Designing a nanobody against hypoxanthine phosphoribosyltransferase

The site on this Mycoplasmoidaceae hypoxanthine phosphoribosyltransferase poses a mixed chemical problem. A helix, a strand and nearby loops present nonpolar side chains interspersed with lysines, aspartates and exposed backbone. A binder has to cover the greasy parts while accommodating polar groups that would otherwise be satisfied by water.

Target sequence: MRIDKHVEKILVTHNKIIKNINKCADWINSKFKNQSVVLIGVLKGCTPFVGHLLPKLKIDLVLDFISVSSYANGVKQDENIKIKNLMVDVKDKNVIIADDVIDSGRTLKALKDMFISYGAKSVTLVTLVDKKEGRKIDFDVDYSCLSLPNEWIVGWGFDIKESFRNLPYIGILKKEYQQ

Starting nanobody: DVQLVESGGGLVQAGGSLRLSCAASGFTFSDYGMYWGRQAPGKGREWVSGISPNASSTAYASSVKGRFTISRDNAKNTLYLQMNNLKPEDTALYYCVKVDITRDPDGDLVLRARYWGQGTQVTVSS

Predicted starting complex, target first:
Amino acid sequence: MRIDKHVEKILVTHNKIIKNINKCADWINSKFKNQSVVLIGVLKGCTPFVGHLLPKLKIDLVLDFISVSSYANGVKQDENIKIKNLMVDVKDKNVIIADDVIDSGRTLKALKDMFISYGAKSVTLVTLVDKKEGRKIDFDVDYSCLSLPNEWIVGWGFDIKESFRNLPYIGILKKEYQQ
Amino acid sequence: DVQLVESGGGLVQAGGSLRLSCAASGFTFSDYGMYWGRQAPGKGREWVSGISPNASSTAYASSVKGRFTISRDNAKNTLYLQMNNLKPEDTALYYCVKVDITRDPDGDLVLRARYWGQGTQVTVSS
Repeated sequence: MRIDKHVEKILVTHNKIIKNINKCADWINSKFKNQSVVLIGVLKGCTPFVGHLLPKLKIDLVLDFISVSSYANGVKQDENIKIKNLMVDVKDKNVIIADDVIDSGRTLKALKDMFISYGAKSVTLVTLVDKKEGRKIDFDVDYSCLSLPNEWIVGWGFDIKESFRNLPYIGILKKEYQQ
Repeated sequence: DVQLVESGGGLVQAGGSLRLSCAASGFTFSDYGMYWGRQAPGKGREWVSGISPNASSTAYASSVKGRFTISRDNAKNTLYLQMNNLKPEDTALYYCVKVDITRDPDGDLVLRARYWGQGTQVTVSS
């Protein structure tokens, strides 16, 4: 595997990522055996993760994708988000939210809170990557495929200014290209 | 008007238990998700635990999972937090929150409002 000139080193190879996604699929298949789910990918970073995960799921499911933006809304100090492009009904559904990474935990906590409050039957969070050292709140996801250091990672969906998403590995961006 | 009144706080020894209550009025309680938050002295607000409108789904902060249990009685318009094996770091003002989630004119799902109670103080001595 050739390393891109902007990458310091490869943290996780393509094959190792796939192996860990297989384990995530096994976990989901066991957890939701004989149940129906709504699987929601968080764009755009989720794309390779969901693409490889989806055909390994052996459960009845409906797929959707959302975008999340932050916004100022009213007088409160809590994390405010807008969930864009949610097309399927999630009320009384088992919802799985698949995202590329949990870092601070704030956005995923806000997503989980909104789906619970809206009336989802259950909300399960899965990520490709967990950066535990980046946490800013007391919050964790239900499953993460990989535990990685708190570095500027690129590849396999991870980007800098929309670049590098298609690298066939997860690598650390060289210091001179970090903002 | 939305009214949320917390009770059940107090002083307790480490390892002890307390049960908090939140009496809700001014809205159809069973239609809304609720959560408990807390604020320790000199700290920001911290989300503790949330529950769906019909109680089918619950969530907990990692620091309280296994020790705290959120529940609701929709017939009595009351939210509860059972707190076991309390630690000094659980010392905080605890408050319940009504969460109003809706679609905006563009069809996007947004948090329209949060309503807070005044809170009830929990103090855990070592």

Each effect comes from comparing modelled complexes, so structures and outcomes alike are computed, not measured. Residues are numbered sequentially along each chain, not by an antibody scheme. At the start, the nanobody's CDR2 loop sits by target Ile116 and Lys121, while its CDR3 loop reaches from the helix across the strand around target Ile83. Every design makes one substitution in the best design so far and is compared with it.

1. Q: What does valine in place of Ile101 do in the binder's CDR3? A: It gives a predicted loss, and the starting design stays. Ile101 rests on Met114 and Tyr118 of the target helix. Valine keeps both and adds Ser117, but elsewhere binder Trp47 leaves target Asp113 and binder Arg114 loses its hydrogen bond to target Asn80, while binder Ser57 gains a backbone bond to target Lys121. The local contacts do not explain the loss, though the shorter side chain may fill the space less well.

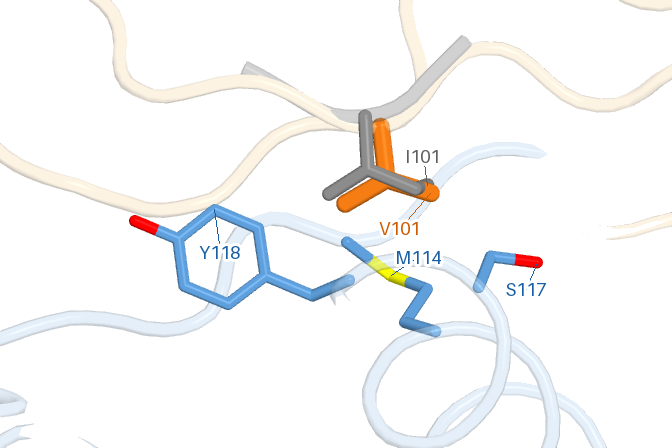
Valine in place of Ile101 beside Met114, Ser117 and Tyr118, with the old side chain gray, the new one orange and target residues blue. These views use one predicted model apiece and draw its polar contacts as dashes; the discussion ignores those that don't recur across predictions.

2. Q: How does proline in place of Arg112, also in CDR3, fare? A: The predicted loss is large. Arg112 only grazes target Asn73, yet with proline the binder has no reliable modelled placement. Proline restricts the backbone and removes its amide hydrogen, so a distorted loop is a likelier cause than the loss of so slight a contact.

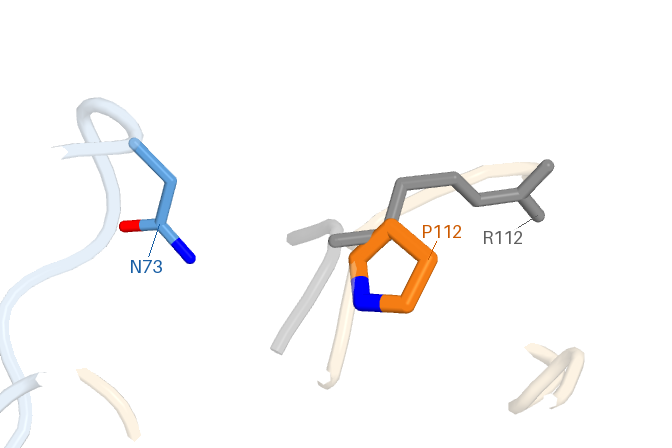
Proline in place of Arg112, with target Asn73.

3. Q: What follows from alanine in place of Ser57 in CDR2? A: It is predicted to improve binding, and this becomes the best design so far. Serine only brushes target Ile116 and the stretch from Ala120 to Val123, whereas alanine settles against Ile116. A methyl group probably suits that nonpolar neighbor better than a hydroxyl with no steady partner.

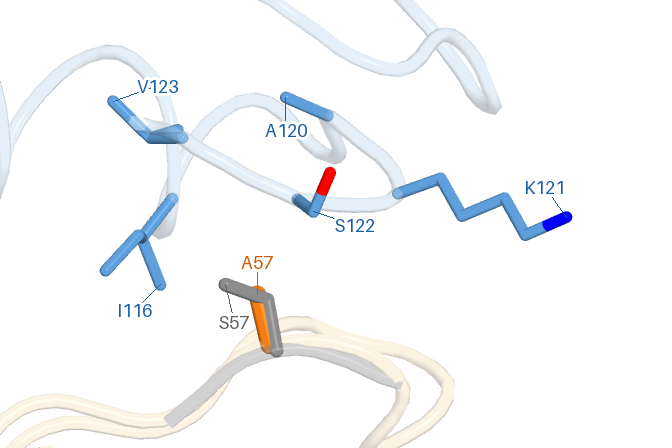
Alanine in place of Ser57, with target Ile116 and Ala120 through Val123.

4. Q: With Ala57 carried forward, what is the effect of isoleucine in place of Gly33 in CDR1? A: It is computed to be strongly unfavorable. Glycine makes light contact with target Ser117, and the variant has no dependable pose. A branched side chain here probably cannot fit between the binder's backbone and the target helix.

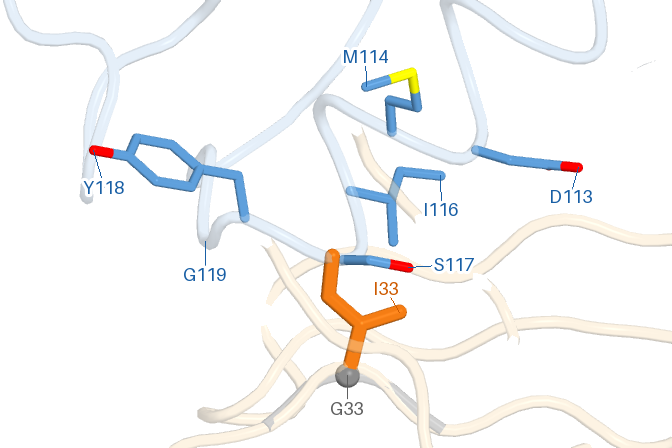
Isoleucine in place of Gly33, laid onto the earlier pose near target Ile116, Ser117 and Tyr118.

5. Q: What about lysine in place of Arg112 in CDR3? A: Predicted binding is essentially unchanged, and arginine stays. Both side chains just skim target Asn73. Binder Ala59 loses contact with the target's own Lys112, and the backbones of binder Ser62 and Ser63 lose hydrogen bonds to target Asp138, at no evident net cost. Taken with the proline result, this suggests that backbone shape matters more here than arginine's particular chemistry.

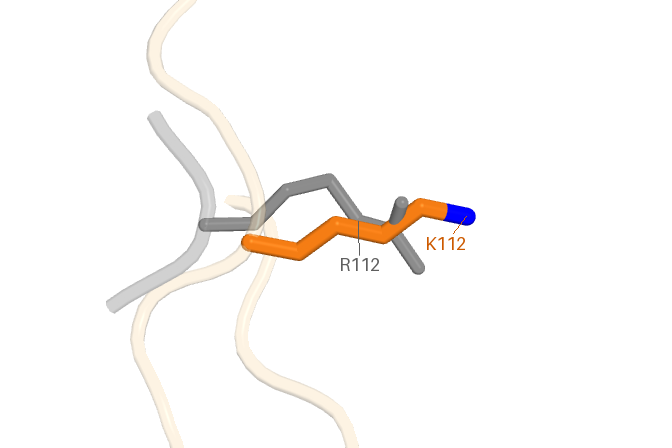
Lysine in place of Arg112, with no target residue near enough to be drawn.

6. Q: How does asparagine in place of Ala57 in CDR2 compare? A: It is a much poorer predicted binder. Alanine lies against target Ile116, while asparagine leaves the complex without a settled arrangement. Serine, alanine and asparagine together point to a tight, nonpolar spot, where a small hydroxyl costs something and a larger amide costs far more.

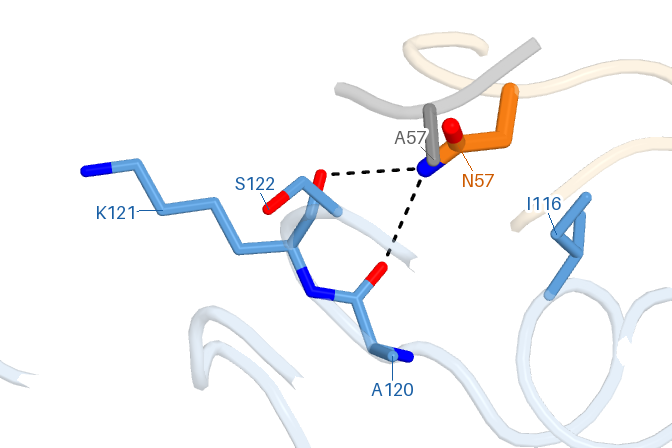
Asparagine in place of Ala57, with target Ile116, Ala120, Lys121 and Ser122.

7. Q: What happens with asparagine in place of Leu109 in CDR3? A: A large predicted loss follows. Leu109 forms a backbone-to-backbone hydrogen bond with target Ile83 and packs against Ile83 and Tyr118, bridging strand and helix. With asparagine, no trustworthy pose emerges. The two side chains are similar in size, so the likely problem is putting a polar amide into a hydrophobic patch.

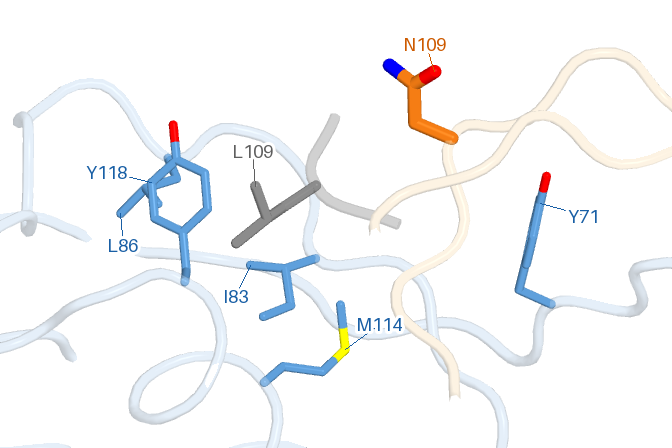
Asparagine in place of Leu109, laid onto the earlier pose near target Ile83, Leu86, Met114 and Tyr118.

8. Q: What comes of leucine in place of Arg114 in CDR3? A: The result is a predicted gain, making this the best design so far. Arginine's hydrogen bond to target Asn80 gives way to leucine packing on target Val75, and binder Leu111 picks up target Gln77. The contacts of binder Ala59 and the backbone bonds of Ser62 and Ser63 drop out, as in design 5. Covering nonpolar surface on this target loop seems worth more than a hydrogen bond that water could also supply.

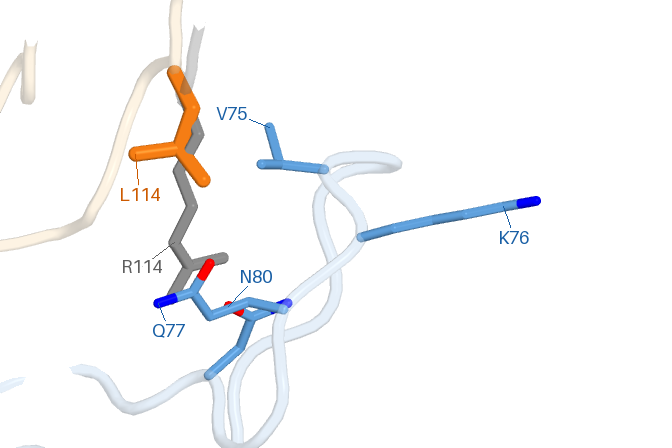
Leucine in place of Arg114, with target Val75, Lys76, Gln77 and Asn80.

9. Q: With Ala57 and Leu114 both carried forward, what does valine in place of Ser56 do in CDR2? A: It is predicted to impair binding. Serine both touches target Lys121 and hydrogen bonds to its backbone, and valine keeps only the packing. Binder Leu109 also loses target Leu86, and binder Leu111 loses target Gln77. Unlike the serine once next door at position 57, this one appears to put its hydroxyl to use.

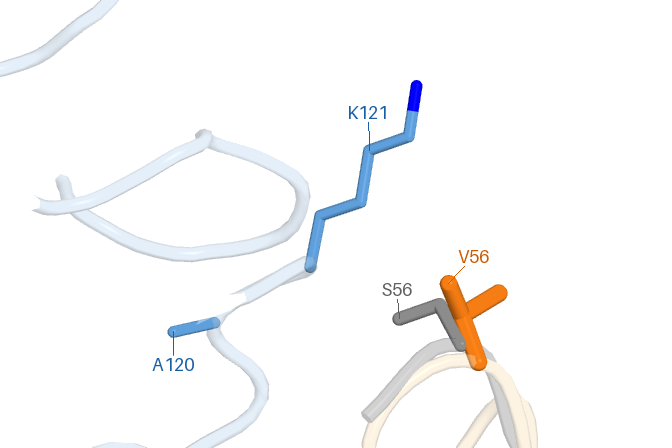
Valine in place of Ser56, with target Ala120 and Lys121.

10. Q: How does histidine in place of Pro53 in CDR2 turn out? A: It brings a large predicted loss. Proline sits against target Gly119. Histidine keeps that contact, reaches target Lys91 and hydrogen bonds to target Asp92, but the backbone bond that binder Gly33 makes to target Ser117 in the best design so far disappears. The bulkier ring may push the binder off the helix, or the loop may need proline's rigidity. Added contacts need not mean a better fit.

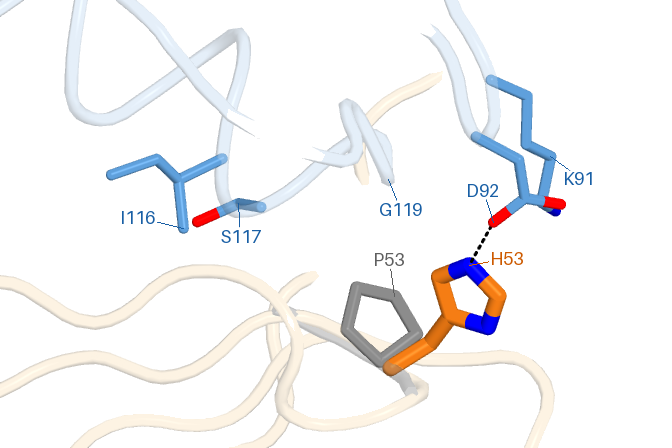
Histidine in place of Pro53, with target Lys91, Asp92, Ser117 and Gly119.

11. Q: What is the effect of lysine in place of Asp108 in CDR3? A: This substitution is computed to be highly unfavorable. Asp108 lies against Lys82 and Lys84 on the target strand, and the lysine variant cannot be placed with confidence. Reversing the charge beside two positive side chains plausibly turns attraction into repulsion.

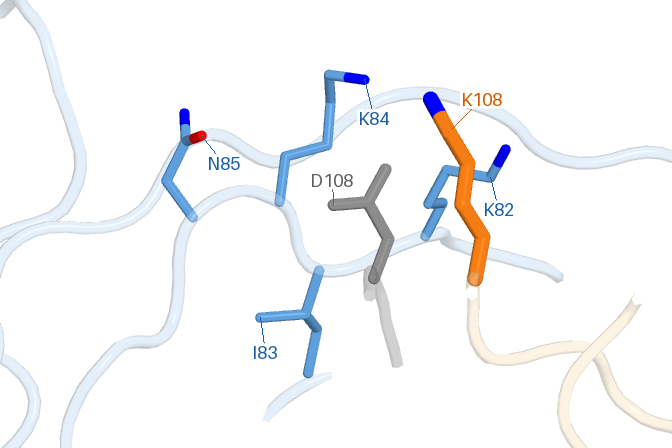
Lysine in place of Asp108, laid onto the earlier pose beside target Lys82 through Asn85.

12. Q: How does asparagine in place of Val110 in CDR3 fare? A: The design is a poorer predicted binder. Valine packs on target Tyr71 and Lys82, while asparagine keeps only Lys82. The salt bridge to Lys82 passes from binder Asp104 to Asp108, and binder Leu111 loses target Gln77. Binder Arg103 gains contact with target Tyr118, and binder Gly107 gains a backbone bond to target Leu86. These adjustments apparently fail to make up for the nonpolar contact with the tyrosine ring.

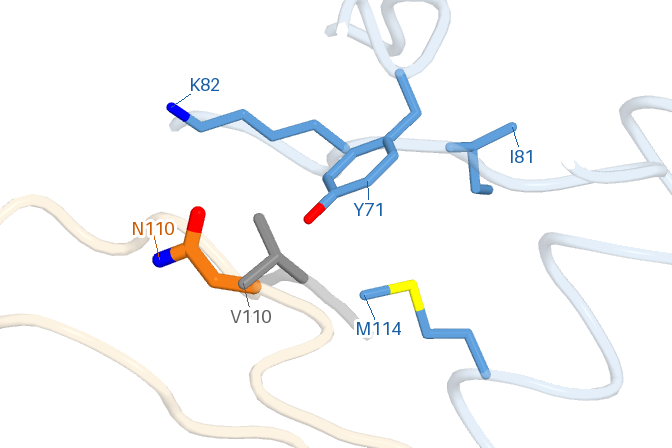
Asparagine in place of Val110, with target Tyr71, Ile81, Lys82 and Met114.

13. Q: What results from aspartate in place of Leu114 in CDR3? A: It is predicted to impair binding severely. Leucine covers target Val75, whereas aspartate makes no lasting contact with the target, and binder Leu111 again loses target Gln77. Of the residues tried here, nonpolar leucine ranks above arginine, which can at least reach a polar partner. A short, charged side chain seems to offer this loop nothing.

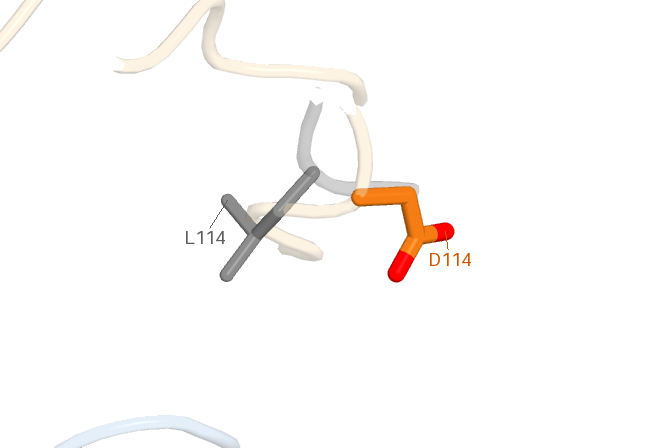
Aspartate in place of Leu114, with the earlier binder laid onto the new pose and no target residue near enough to be drawn.

14. Q: What does valine in place of Ser52 do in CDR2? A: It produces a large predicted loss. Both residues pack on target Ile116, but with valine, binder Asn54 loses its hydrogen bond to target Asp92, and binder Ser56 loses both its packing and its bond to target Lys121. Valine might seem a natural partner for isoleucine, yet its extra bulk or missing hydroxyl probably shifts the rest of CDR2.

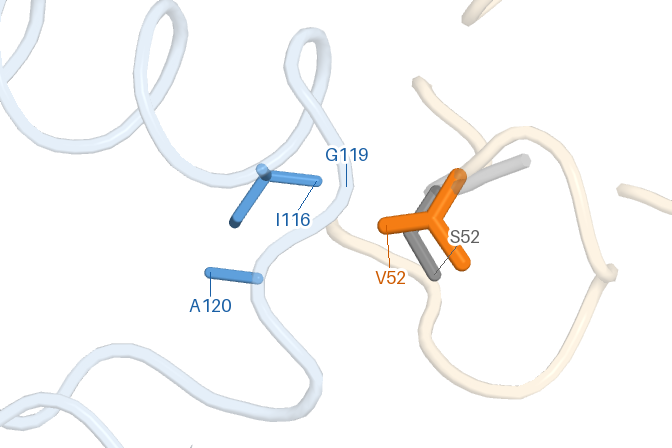
Valine in place of Ser52, with target Ile116, Gly119 and Ala120.

15. Q: What about lysine in place of Leu109 in CDR3? A: Predicted binding is greatly impaired. In the best design so far, leucine nestles among target Ile83, Leu86 and Tyr118 while its backbone bonds to Ile83. Lysine, like asparagine, yields no reliable pose. Its long hydrocarbon stem evidently does not offset a charged tip, which supports the inference that this position needs a nonpolar side chain.

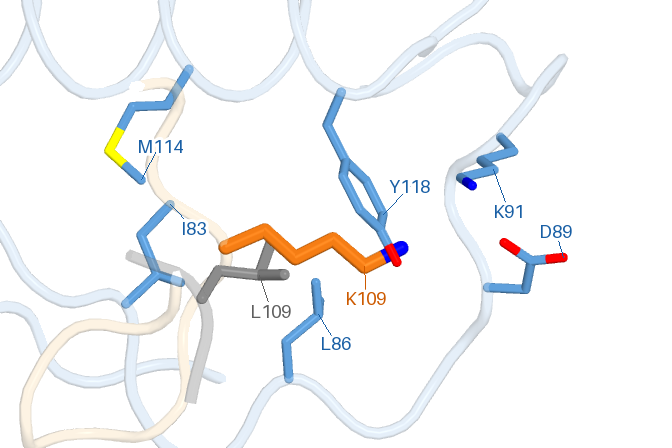
Lysine in place of Leu109, laid onto the earlier pose near target Ile83, Leu86, Met114 and Tyr118.

16. Q: How does serine in place of Ala113 in CDR3 compare? A: The predicted loss is large. Alanine makes only glancing contact with target Val75, and serine has no persistent target contact. So small a difference in contacts does not explain the size of the effect.

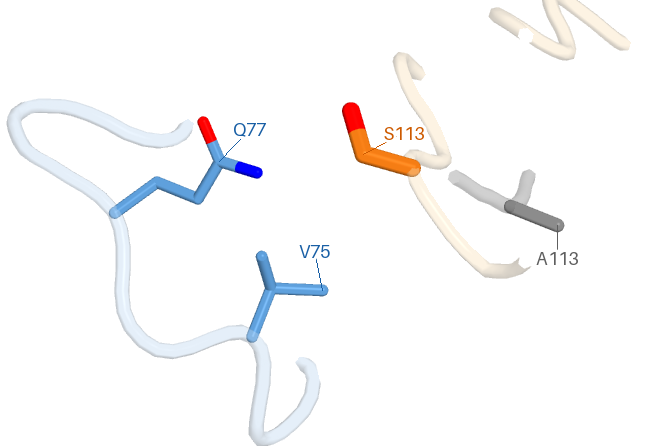
Serine in place of Ala113, with target Val75 and Gln77.

17. Q: What happens with leucine in place of Ala113? A: It is a far poorer predicted binder. Leucine gives up alanine's light touch on target Val75 and finds no steady partner. Elsewhere, binder Gly33 loses its backbone bond to target Ser117, binder Ser62 its hydrogen bond to target Asp138, and binder Leu109 its packing on target Tyr118. Since both a polar and a bulky replacement fare badly, alanine may serve mainly to support the shape of CDR3.

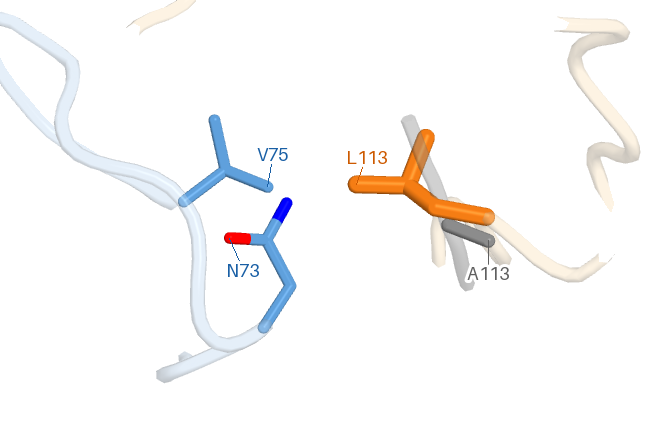
Leucine in place of Ala113, with target Asn73 and Val75.

18. Q: What is the effect of histidine in place of Gly33 in CDR1? A: It is computed to be very unfavorable. The glycine backbone hydrogen bonds to that of target Ser117, and with histidine no dependable complex is modelled. Histidine and isoleucine differ in chemistry but share this outcome, which suggests a simple lack of room.

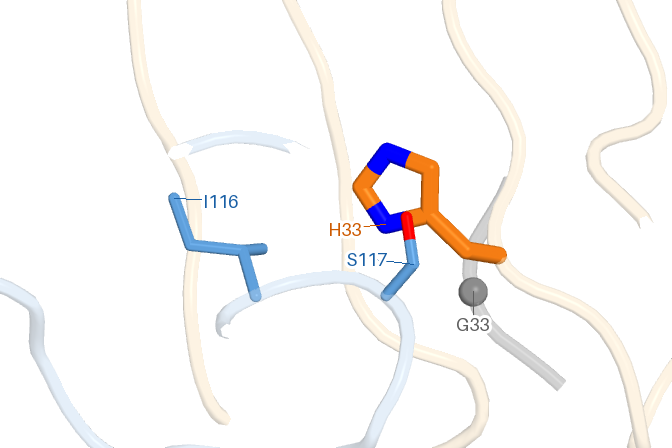
Histidine in place of Gly33, with target Ile116 and Ser117.

The best design overall is design 8, with alanine in place of Ser57 and leucine in place of Arg114. Its interface is modelled with confidence, and it shows a large predicted gain over the start.

Final nanobody: DVQLVESGGGLVQAGGSLRLSCAASGFTFSDYGMYWGRQAPGKGREWVSGISPNASATAYASSVKGRFTISRDNAKNTLYLQMNNLKPEDTALYYCVKVDITRDPDGDLVLRALYWGQGTQVTVSS

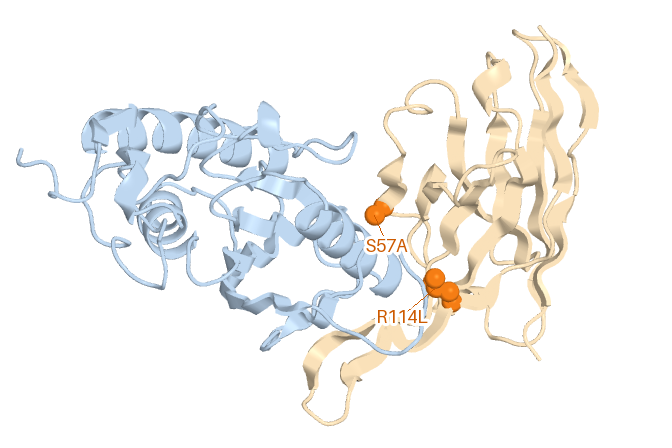
The whole final complex, with the target pale blue, the binder pale orange and the side chains of Ala57 and Leu114 as orange spheres.

For this target, the predictions favor nonpolar CDR3 side chains on the exposed hydrophobic surfaces: Leu109 among target Ile83, Leu86 and Tyr118, Ile101 on the helix at target Met114 and Tyr118, Val110 on target Tyr71, and Leu114 on target Val75. Beside target Lys82 and Lys84, they favor keeping the binder's Asp108 and avoiding a positive charge.

Near target Ile116 and Ser117, the predictions favor compact binder residues: Gly33, Ser52, Pro53 and Ala57. Binder Ser56 keeps its hydroxyl for the backbone of target Lys121. Within CDR3, position 113 prefers alanine, and position 112 accepts arginine or lysine. The changes to avoid are polar or charged groups on the hydrophobic patches, added bulk where the binder approaches the helix, and proline at position 112.